# Binding an AsnC-family regulator: worked questions on one interface

## The two sequences

The target is a transcriptional regulator of the AsnC family from Alteromonadales. The binder is a minibinder of 76 residues.

Target sequence: MAKKHIKLDRMNRRILSELQSNARISNHDLSEIIGLSPSACLQRVKALEDAGFIIGYTMVTNVDKLCINVKAYAHFTLKSNTYEHCAVFEKGIRKYIEVVDCMKVNGSINYIAFMMCSTIEDFNRVCNDMMQGALGIEKITSHFVLDTAKWFGGYPLETLEWKAQEE

Starting binder sequence: GSFNHSGEGEYAQAVELAKEILEEAPDLKQLVEAAKELRKAGKSDAEILEALKEKYGDEFSETAILLAMNIAKLLQ

A model of the two together, with the target as the first chain:
């Protein structure tokens, strides 16, 4: 069962899209939308999970309503951008819970991270700790978030080109 | 803001970062001043947040209000 390859056919693609829009949909309602029996739908969802196409489920919170916080995008420039220096930085940056995500980018900076802290003082302390660590950071610059103009609502699966499927 | 190997203390660096934010987003100044006044009047953080949301919530997001309250504490 799990060793069989899974095909991203039209039904599995629709399952992924529906679950991204409403992860709390019942299996019964999902099966009705897709046009499968409840058992066939459940088996497909489990197979997608087991194959790693669905890596997890999470809820999106409005942190401003829950917590005192500041949000910033931090731009990292490394002293050197060789593969080995980048690997050291990436390993080190993963240790910081305050770093919500971190993307390697092209251009004059090397990484952009979204950071969240309780206060500007905490943000400054975390960045200083990073600068004093063995991460090879030359410079950190920051842009504090003034508003979330669009919330993350999932990836645009219906407009992206799906990979070709093989037998 | 920017971070490098400087001899400045962490508090002074945070104050400079707060000043830079206000220079680059000057609309926050009115929120910062209002937060300072409410704290001087003895209001708690929760009371300040609600007061600023009531008065400025049509102009500013809660994100901006929370940031301004953080700046106000540093620059008080």
């Amino acid at each position: 069962m799990a060793k069989k390859h899974i095909k991203l056919d039209r039904m599995n693609r629709r399952i992924l899209s529906e679950l991204q829009s409403n992860a709390r949909i019942s299996n019964h309602d999902l099966s009705e939308i897709i046009g499968l029996s409840p058992s066939a739908c459940l088996q497909r969802v489990k197979a997608l999970e087991d194959a790693g196409f669905i890596i997890g489920y999470t809820m999106v919170t409005n942190v401003d309503k829950l917590c005192i916080n500041v949000k910033a995008y931090a731009h990292f420039t490394l002293k050197s951008n060789t593969y080995e220096h980048c690997a050291v930085f990436e390993k080190g940056i993963r240790k910081y819970i305050e770093v919500v995500d971190c993307m390697k980018v092209n251009g004059s900076i090397n990484y952009i991270a979204f950071m969240m802290c309780s206060t500007i003082e905490d943000f400054n302390r975390v960045c200083n700790d990073m600068m004093q660590g063995a991460l090879g950071i030359e410079k950190i610059t920051s842009h504090f978030v003034l508003d979330t103009a669009k919330w993350f609502g999932g990836y645009p699966l219906e407009t992206l080109e799906w990979k070709a499927q093989e037998e | 803001g920017s971070f490098n190997h400087s001899g400045e203390g962490e508090y002074a660096q945070a104050v400079e970062l707060a000043k830079e934010i206000l220079e680059e987003a000057p609309d926050l100044k009115q929120l910062v001043e209002a937060a300072k006044e409410l704290r001087k009047a003895g209001k708690s953080d929760a009371e300040i947040l609600e007061a600023l949301k009531e008065k400025y919530g049509d102009e500013f997001s809660e994100t901006a209000i929370l940031l301004a309250m953080n700046i106000a504490k540093l620059l008080q």

## The site

No binder here was ever made or tested: the structures are computed, and so are the effects on binding.

The binder sits against a target helix that includes Ile120, Glu121, Phe123 and Asn124, beside strand residues Val70 and Phe144. The starting binder lays Leu17 and Ile21 of its helix 1, and Leu67 and Leu74 of its helix 4, over the greasy part of this surface. The rim is more polar. There, binder Thr63 bonds to the target's Asp64, and binder Ser61 bonds to the backbone of the target's Leu146.

Each design below changes the current lead, the design with the best prediction so far. Try to answer each question before reading on.

## Helix 1, helix 4 and the first loop

Q: The first design carries three substitutions: tyrosine 11 to histidine, leucine 17 to isoleucine and leucine 67 to valine. Tyr11 only grazes the target's Glu121. Leu17 packs against Ile120, Phe123 and Phe144, and Leu67 against Val70, Ile120 and Phe144. Are the changes predicted to make the binder stickier to the target?

A: No, it is predicted to be about equally sticky, and the starting binder remains the current lead. His11 now hydrogen-bonds to Glu121, while Ile17 trades Phe123 for Asn124. Val67 reaches only Leu146, and binder Thr63 loses its hydrogen bonds to Asp64. Gains and losses may simply offset each other.

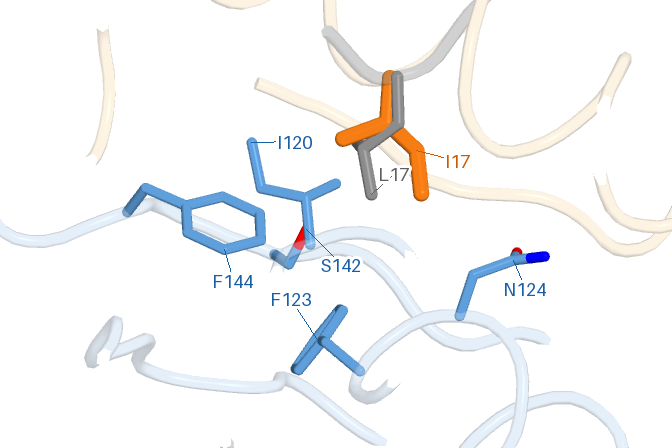
Close-up of leucine 17 to isoleucine, with the old side chain gray, the new one orange and the target's Ile120, Phe123, Asn124, Ser142 and Phe144 blue. Here and below, any dashes link polar atoms that lie close in one sampled model; a bond that most other predictions lack is treated as absent in the text.

Q: Next come histidine 5 to phenylalanine, glutamate 10 to asparagine and leucine 66 to histidine. His5 has no lasting contact, Glu10 gives a backbone hydrogen bond to the target's Asn124, and Leu66 packs against Asp64. Is this harmful or helpful to the complex?

A: Helpful, by prediction, and this design becomes the current lead. Phe5 settles among Phe123, Asn124, Cys127, Asn128 and Ile140. His66 hydrogen-bonds to Asp64 and Asn69, and Asn10 keeps its predecessor's backbone bond. The backbones of binder Ser6 and Gly7 now bond to Asn128, and Gly7 also to Gln132. A large aromatic ring covering greasy surface probably helps, though the three substitutions were not separated.

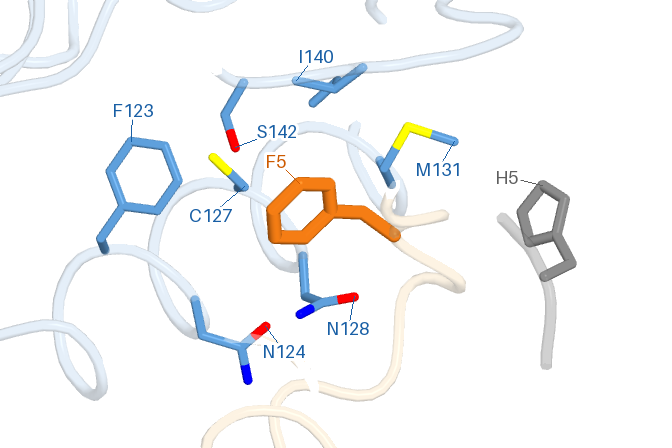
Close-up of histidine 5 to phenylalanine, the old binder laid onto the new pose, with the target's Phe123, Asn124, Cys127, Asn128, Met131, Ile140 and Ser142.

Q: Now take phenylalanine 5 to methionine, leucine 49 to isoleucine and serine 61 to leucine. Phe5 has the contacts just described, Leu49 brushes Ile68, and Ser61 hydrogen-bonds to the backbone of Leu146 while resting on Asp147. Is predicted binding lower or higher?

A: Lower, so the current lead stays. Met5 lands on Met131 and Gln132 instead, and binder Phe3 moves in against Asn124 and Cys127. The loop's backbone bonds to Asn128 and Gln132 disappear. Leu61 still touches Asp147, but its side chain cannot hydrogen-bond, which may be part of the cost.

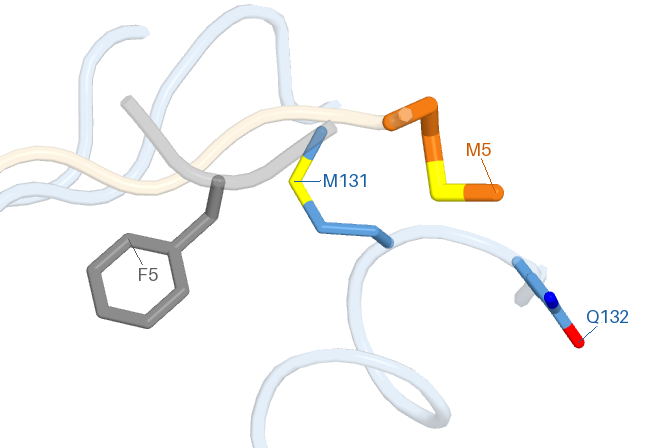
Close-up of phenylalanine 5 to methionine, the old binder laid onto the new pose, with the target's Met131 and Gln132.

Q: This design has glycine 7 to asparagine, serine 61 to lysine and leucine 67 to valine. Gly7 offers backbone bonds to Asn128 and Gln132, Ser61 bonds to the backbone of Leu146, and Leu67 packs against Val70, Ile120 and Phe144. Would you expect the complex to be destabilised?

A: Yes, it is predicted to be less stable, and the substitutions are dropped. Asn7 holds nothing steadily, Lys61 keeps only Asp147, and Val67 again reaches just Leu146. Binder Asn10 gains side-chain hydrogen bonds along the target helix, but they apparently do not compensate. Valine 67 was also present in the neutral first design, so it need not be the culprit.

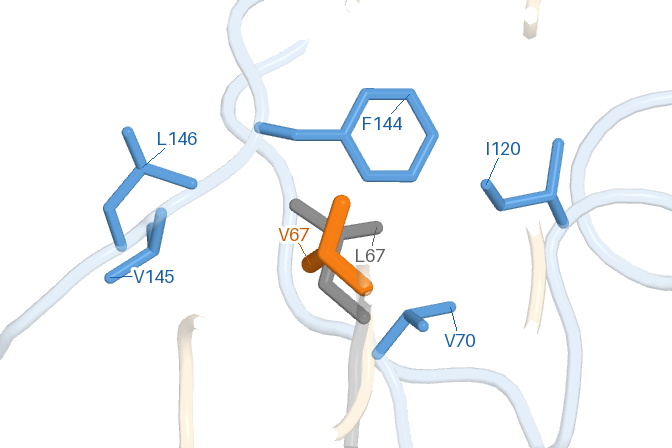
Close-up of leucine 67 to valine, with the target's Val70, Ile120, Phe144, Val145 and Leu146.

## Helix 3 and the ends of the first loop

Q: Consider alanine 14 to proline, aspartate 45 to asparagine and leucine 49 to histidine. Ala14, in helix 1, packs against Glu121 and Asn124, while Asp45 and Leu49 merely skim Ile68. Is this variant predicted to bind the target more tightly than the current lead does?

A: No, it is predicted to bind far less tightly, and the lead is unchanged. Pro14 touches the same two residues, Asn45 touches nothing steadily, and His49 still skims Ile68. Backbone bonds from binder Ser6 and Gly7 to Asn128 are lost. The contacts alone do not explain so large a fall, but proline usually disrupts a helix, so it is a reasonable suspect.

Q: Weaker or stronger, by prediction: the binder with glycine 1 to serine, asparagine 10 to serine and alanine 46 to isoleucine? Gly1 bonds through its backbone to the backbone of Ser142 and to His143, Asn10 gives a backbone bond to Asn124, and Ala46 has no steady contact.

A: Stronger, by prediction, and all three substitutions join the current lead. Ser1 keeps the Ser142 pairing but not His143, and Ser10 keeps the bond to Asn124. Ile46 grazes Ile68, and neighbouring Leu49 now packs there. A little more greasy surface near Ile68 may help, though these modest changes do not fully account for the gain.

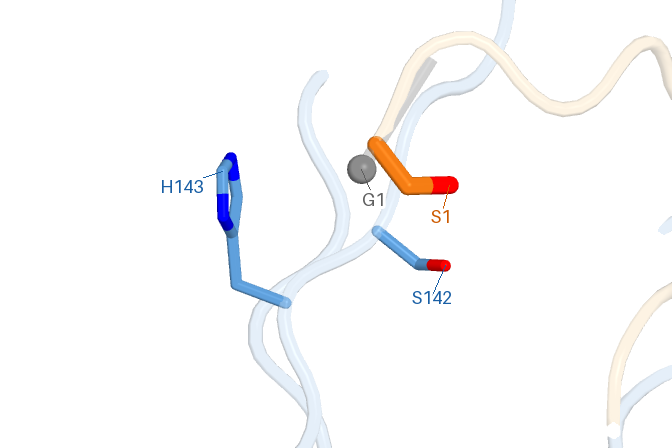
Close-up of glycine 1 to serine, with the target's Ser142 and His143.

## The Phe5 pocket and the helix faces

Q: Here the substitutions are phenylalanine 5 to serine, glutamate 62 to asparagine and alanine 64 to methionine. Phe5 packs against Phe123, Asn124, Cys127, Asn128 and Ile140. Glu62 rests on Asp64, and Ala64 pairs backbone to backbone with Leu146. Is the binder predicted to be stickier?

A: No, it is predicted to be much less sticky, and nothing is kept. Ser5 touches nothing steadily, and the backbone bonds from Ser6 and Gly7 vanish with the aromatic contacts. Asn62 still rests on Asp64, while Met64 packs against Leu146 without the backbone pairing. Serine is probably too small and polar to replace the ring.

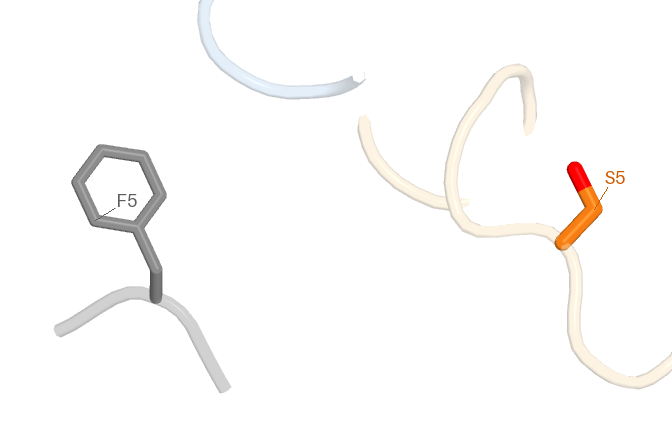
Close-up of phenylalanine 5 to serine, the old binder laid onto the new pose, with no target residue close enough to be drawn.

Q: Next are serine 6 to asparagine, leucine 17 to alanine and histidine 66 to asparagine. Ser6 gives a backbone bond to Asn128, and Leu17 packs against Ile120, Phe123 and Phe144. His66 hydrogen-bonds to Asp64 and Asn69. Harmful or helpful?

A: Harmful, and strongly so in the prediction; the lead stands. Ala17 only brushes Ile120 and Asn124, Asn66 only brushes Asp64 and Asn69, and Asn6 loses its backbone bond. Alanine and asparagine are shorter than the side chains they replace, which fits the lost contacts, but the damage cannot be divided among the three.

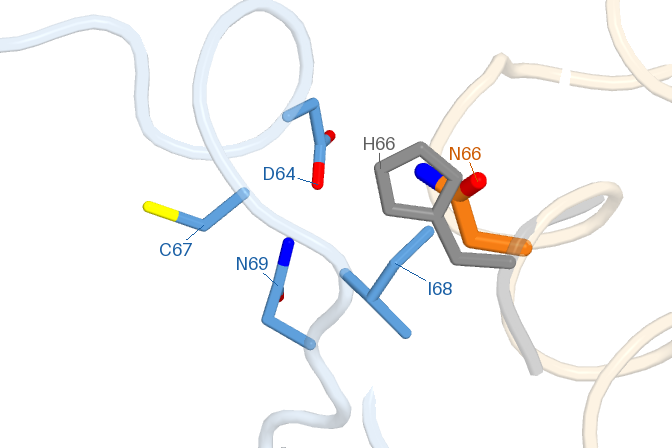
Close-up of histidine 66 to asparagine, with the target's Asp64, Cys67, Ile68 and Asn69.

Q: This design has phenylalanine 3 to tyrosine, leucine 28 to methionine and isoleucine 71 to phenylalanine. All three old residues make light contacts: Phe3 with Asn124 and Ile140, Leu28 with Leu146, and Ile71 with Ile120. Is predicted binding lower or higher?

A: Much lower, so the lead is retained. Tyr3 and Met28 still make only light contacts. Phe71 now packs against Ile120, but binder Leu17 loses Phe144 and Ile21 loses Ile120. The bulkier Phe71 may crowd its neighbours, although the contacts explain only part of the drop.

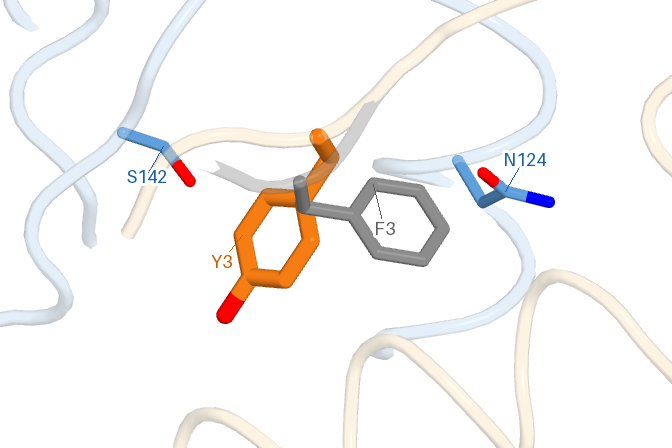
Close-up of phenylalanine 3 to tyrosine, with the target's Asn124 and Ser142.

## Binder position 70 beside Ile120

Q: Take aspartate 45 to methionine, glutamate 62 to histidine and asparagine 70 to leucine. Asp45 skims Ile68, and Glu62 rests on Asp64. Asn70 packs against the target's Val70, Thr119 and Ile120, and its side chain hydrogen-bonds to the backbone of Ile120. Would you expect the complex to be destabilised?

A: Yes, it is predicted to be destabilised, and the lead does not change. Met45 and Leu70 both pack against Ile68, and His62 still rests on Asp64. The bond to Ile120 is gone, however, and His66 loses its bonds to Asn69. Leucine's side chain cannot hydrogen-bond, so added greasy contact may not repay what is lost.

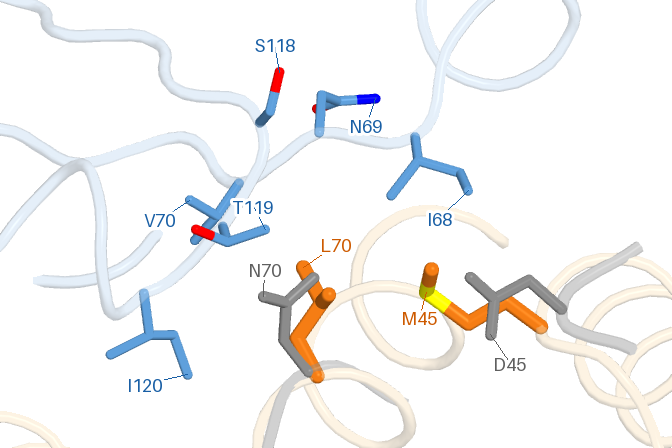
Close-up of asparagine 70 to leucine and aspartate 45 to methionine, with the target's Ile68, Asn69, Val70, Ser118, Thr119 and Ile120.

Q: Now serine 10 to lysine, leucine 28 to valine and asparagine 70 to histidine. Ser10 gives a backbone bond to Asn124, Leu28 grazes Leu146, and Asn70 has the contacts just described. Is tighter binding than the current lead's predicted for this variant?

A: No, far less tight by prediction, and it is set aside. His70 packs against the same residues but bonds to the backbone of Ser118 instead of Ile120. Lys10 only grazes Asn124, and Val28 still grazes Leu146. Binder Ile21 loses Ile120, and Leu67 loses Val70. Histidine's larger size may disturb this spot, but the contacts do not fully explain the result.

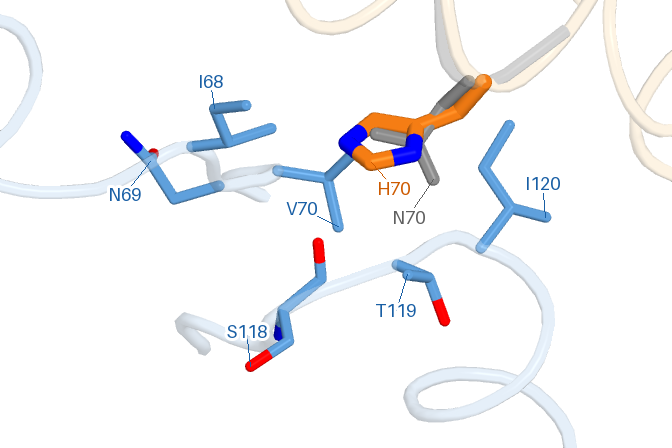
Close-up of asparagine 70 to histidine, with the target's Ile68, Asn69, Val70, Ser118, Thr119 and Ile120.

Q: Weaker or stronger, by prediction: the binder with asparagine 4 to glutamate, serine 6 to asparagine and asparagine 70 to serine? Asn4 has no steady contact, Ser6 gives its backbone bond to Asn128, and Asn70 is as before.

A: Stronger, by prediction, and this becomes the current lead. Glu4 packs against Lys139, where opposite charges plausibly suit each other. Asn6 keeps the backbone bond. Ser70 gives up Val70 and Thr119 but keeps its hydrogen bond to the backbone of Ile120, and binder Ile71 now packs there too. No single substitution can claim the gain.

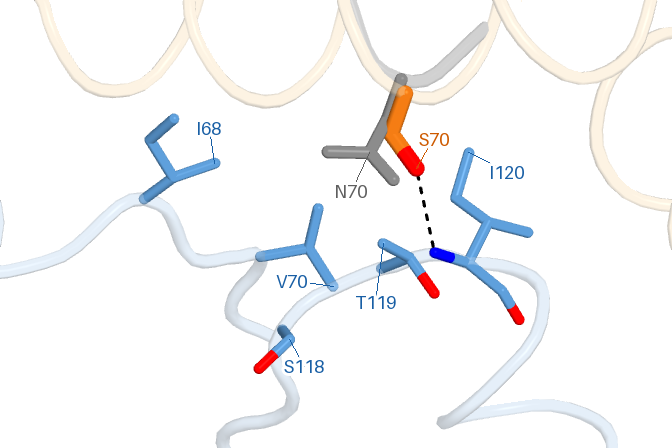
Close-up of asparagine 70 to serine, with the target's Ile68, Val70, Ser118, Thr119 and Ile120.

## The first loop, helix 1 and Ser61

Q: Is the binder predicted to become stickier with glutamate 4 to isoleucine, phenylalanine 5 to leucine and leucine 49 to methionine? Glu4 packs against Lys139, Phe5 fills its pocket from Phe123 to Ile140, and Leu49 skims Ile68.

A: No, less sticky by prediction, so the lead holds. Ile4 shifts to Thr141. Leu5 keeps Phe123, Cys127 and Ile140 but drops Asn124 and Asn128, and Met49 still skims Ile68. Backbone bonds from Ser1 and Asn6 are lost. Leucine is smaller than phenylalanine and probably fills the pocket less completely.

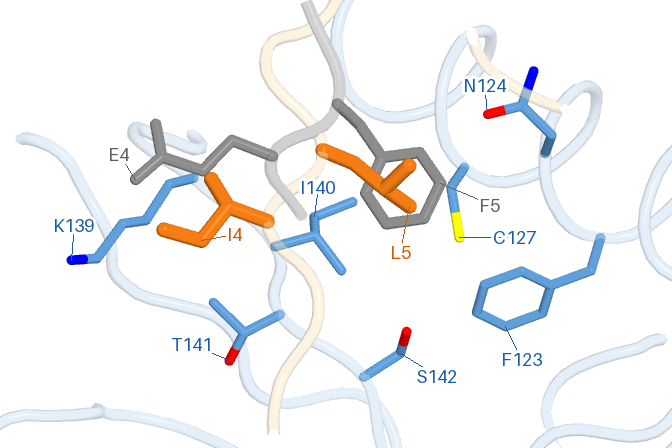
Close-up of phenylalanine 5 to leucine and glutamate 4 to isoleucine, with the target's Phe123, Asn124, Cys127, Lys139, Ile140, Thr141 and Ser142.

Q: Consider alanine 14 to lysine, leucine 49 to methionine and glutamate 62 to alanine. Ala14 packs against Glu121 and Asn124, Leu49 skims Ile68, and Glu62 rests on Asp64. Harmful or helpful?

A: Harmful, with a large predicted loss, and the lead is kept. Lys14 does form a salt bridge with Glu121, and Ala62 still rests on Asp64, but Met49 touches nothing steadily. Ser10 loses its backbone bond to Asn124, Tyr11 its packing on Glu121, and Thr63 its backbone bond to Asp64. Lysine's length may crowd this close contact, outweighing the attraction of opposite charges.

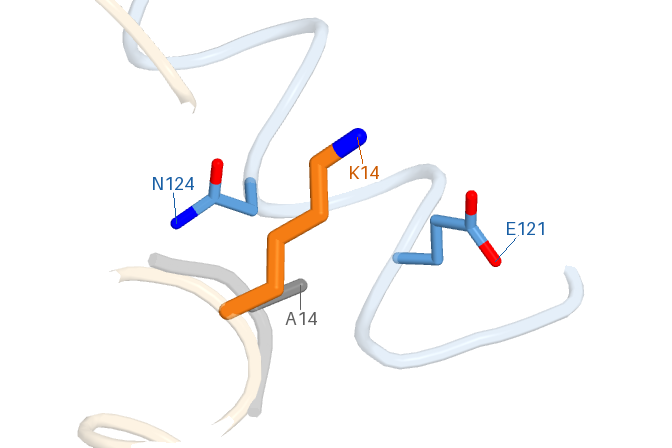
Close-up of alanine 14 to lysine, with the target's Glu121 and Asn124.

Q: This design has serine 10 to leucine, glutamine 13 to histidine and serine 61 to tryptophan. Ser10 gives a backbone bond to Asn124, Gln13 brushes Asn124 and Asn128, and Ser61 bonds to the backbone of Leu146 and rests on Asp147. Is predicted binding lower or higher?

A: Much lower, and the lead remains. Locally the new contacts look reasonable: Leu10 keeps its bond and adds Asn128, His13 bonds to Asn124, and Trp61 bonds to Asp147. Yet the Leu146 bond is gone, as are the backbone bonds from Asn6 and Gly7 to Asn128. Tryptophan's bulk may be awkward at 61, but the contacts leave the size of the fall unexplained.

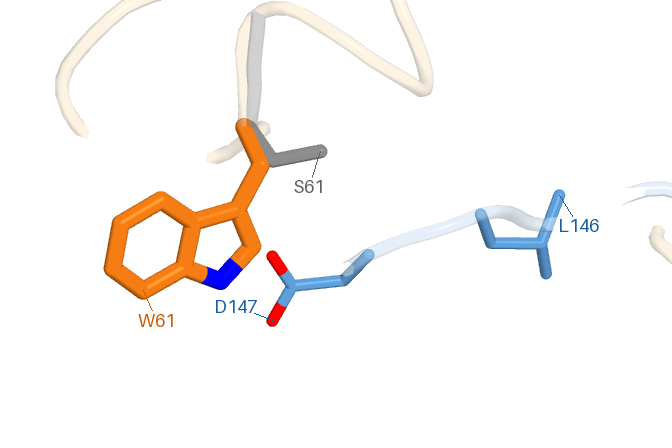
Close-up of serine 61 to tryptophan, with the target's Leu146 and Asp147.

## Both edges of helix 1

Q: Would you expect serine 1 to methionine, glycine 9 to aspartate and alanine 14 to glycine to destabilise the complex? Ser1 pairs with the backbone of Ser142, Gly9 brushes Asn124 and Asn128, and Ala14 packs against Glu121 and Asn124.

A: Yes, destabilisation is predicted, and the lead is unaltered. Met1 loses its pairing, and Gly14 only brushes Ile120 and Asn124. Asp9 packs against oppositely charged Arg125, but Ser10 loses its backbone bond. Glycine has no side chain to pack and makes a helix more flexible, which may contribute.

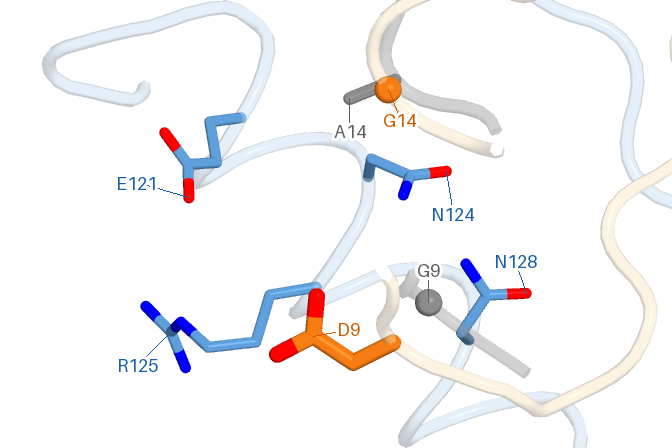
Close-up of alanine 14 to glycine and glycine 9 to aspartate, with the target's Glu121, Asn124, Arg125 and Asn128.

Q: Is the variant with serine 1 to alanine, phenylalanine 5 to tyrosine and leucine 17 to phenylalanine predicted to bind the target more tightly than the current lead does? Ser1 and Phe5 have the contacts already described, and Leu17 now packs against Ile120 and Phe144.

A: No, far less tightly by prediction, and none of it is adopted. Ala1 loses the Ser142 pairing, and Tyr5 keeps its pocket except for Phe123. Phe17 packs only against Asn124, and backbone bonds from Glu8 and Ser10 are lost. Phenylalanine is probably too large for leucine's place at 17, though the other changes may share the blame.

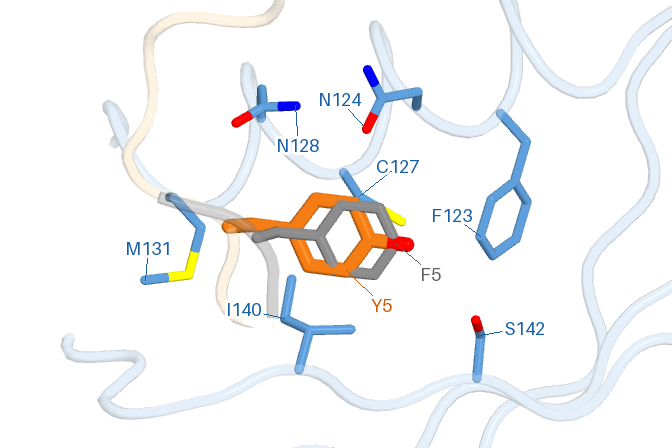
Close-up of phenylalanine 5 to tyrosine, with the target's Phe123, Asn124, Cys127, Asn128, Met131, Ile140 and Ser142.

Q: Weaker or stronger, by prediction: the binder with glutamate 4 to glutamine, isoleucine 21 to phenylalanine and serine 61 to lysine? Glu4 packs against Lys139, Ile21 against Ile120 and Phe144, and Ser61 bonds to the backbone of Leu146.

A: Weaker, by prediction, so the lead survives. Gln4 only grazes Lys139, Phe21 trades Ile120 for Leu146, and Lys61 keeps Asp147 without the Leu146 bond. Ser1 and Glu8 also lose backbone bonds. Glutamine lacks glutamate's charge, which may explain its looser hold on Lys139.

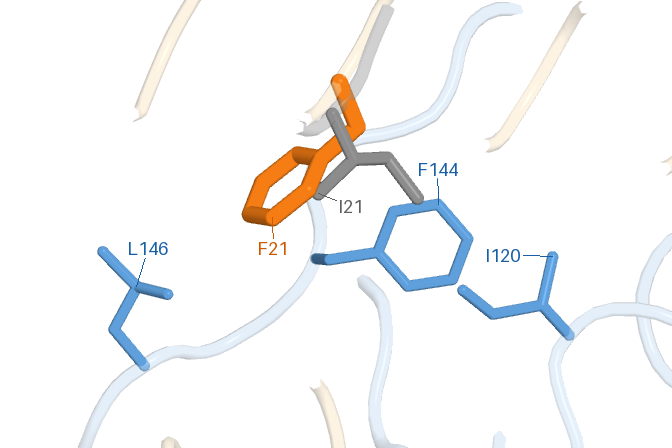
Close-up of isoleucine 21 to phenylalanine, with the target's Ile120, Phe144 and Leu146.

## The whole interface

The best design overall is the lead set by glutamate 4, asparagine 6 and serine 70, which is predicted to bind far better than the starting binder.

Final binder sequence: SSFEFNGEGSYAQAVELAKEILEEAPDLKQLVEAAKELRKAGKSDIEILEALKEKYGDEFSETAIHLAMSIAKLLQ

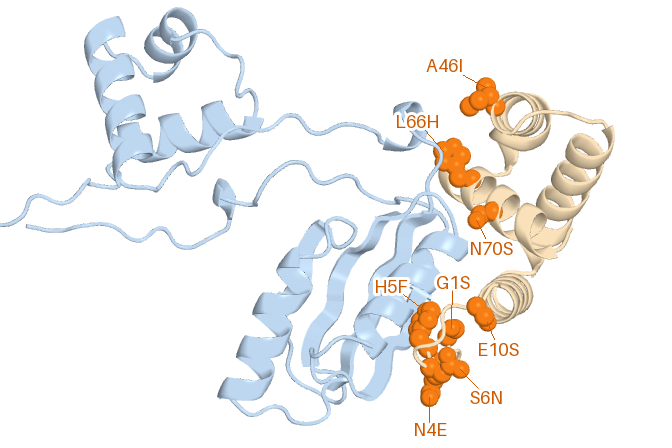
The whole final complex, target pale blue and binder pale orange, with the side chains that differ from the start as orange spheres.

## What this target wants from a binder

The predictions favor a large, purely greasy aromatic at binder position 5, over Phe123, Cys127 and Ile140. Methionine, serine, leucine and tyrosine there all came in designs predicted to be weaker, though never alone. The loop around it should stay free to offer backbone bonds to Asn124, Asn128 and Ser142; glycine at 7 and serine at 1 are compatible with this.

On helix 1, medium-sized greasy side chains suit positions 17 and 21, facing Ile120 and Phe144. Isoleucine at 17 appeared in a design predicted to be neutral, alanine and phenylalanine in ones predicted to be much weaker. Position 14 favors small alanine: proline, lysine and glycine all accompanied predicted losses.

On helix 4, leucine at 67 covers Val70, Ile120 and Phe144, while the evidence on valine is mixed. Histidine at 66 suits polar Asp64 and Asn69. At 70, a small side chain that can hydrogen-bond to the backbone of Ile120 is favored over leucine or histidine. Serine at 61 plays a similar part for Leu146, and leucine, lysine and tryptophan there all came with predicted losses. Glutamate at 4 suits Lys139.

What to avoid, on these predictions, is bulk in tight places, greasy side chains where a hydrogen bond is needed, and trust in one attractive new contact. A salt bridge at 14 did not rescue its design. Because substitutions always arrived in threes, each lesson is a lead to test singly, not a settled rule.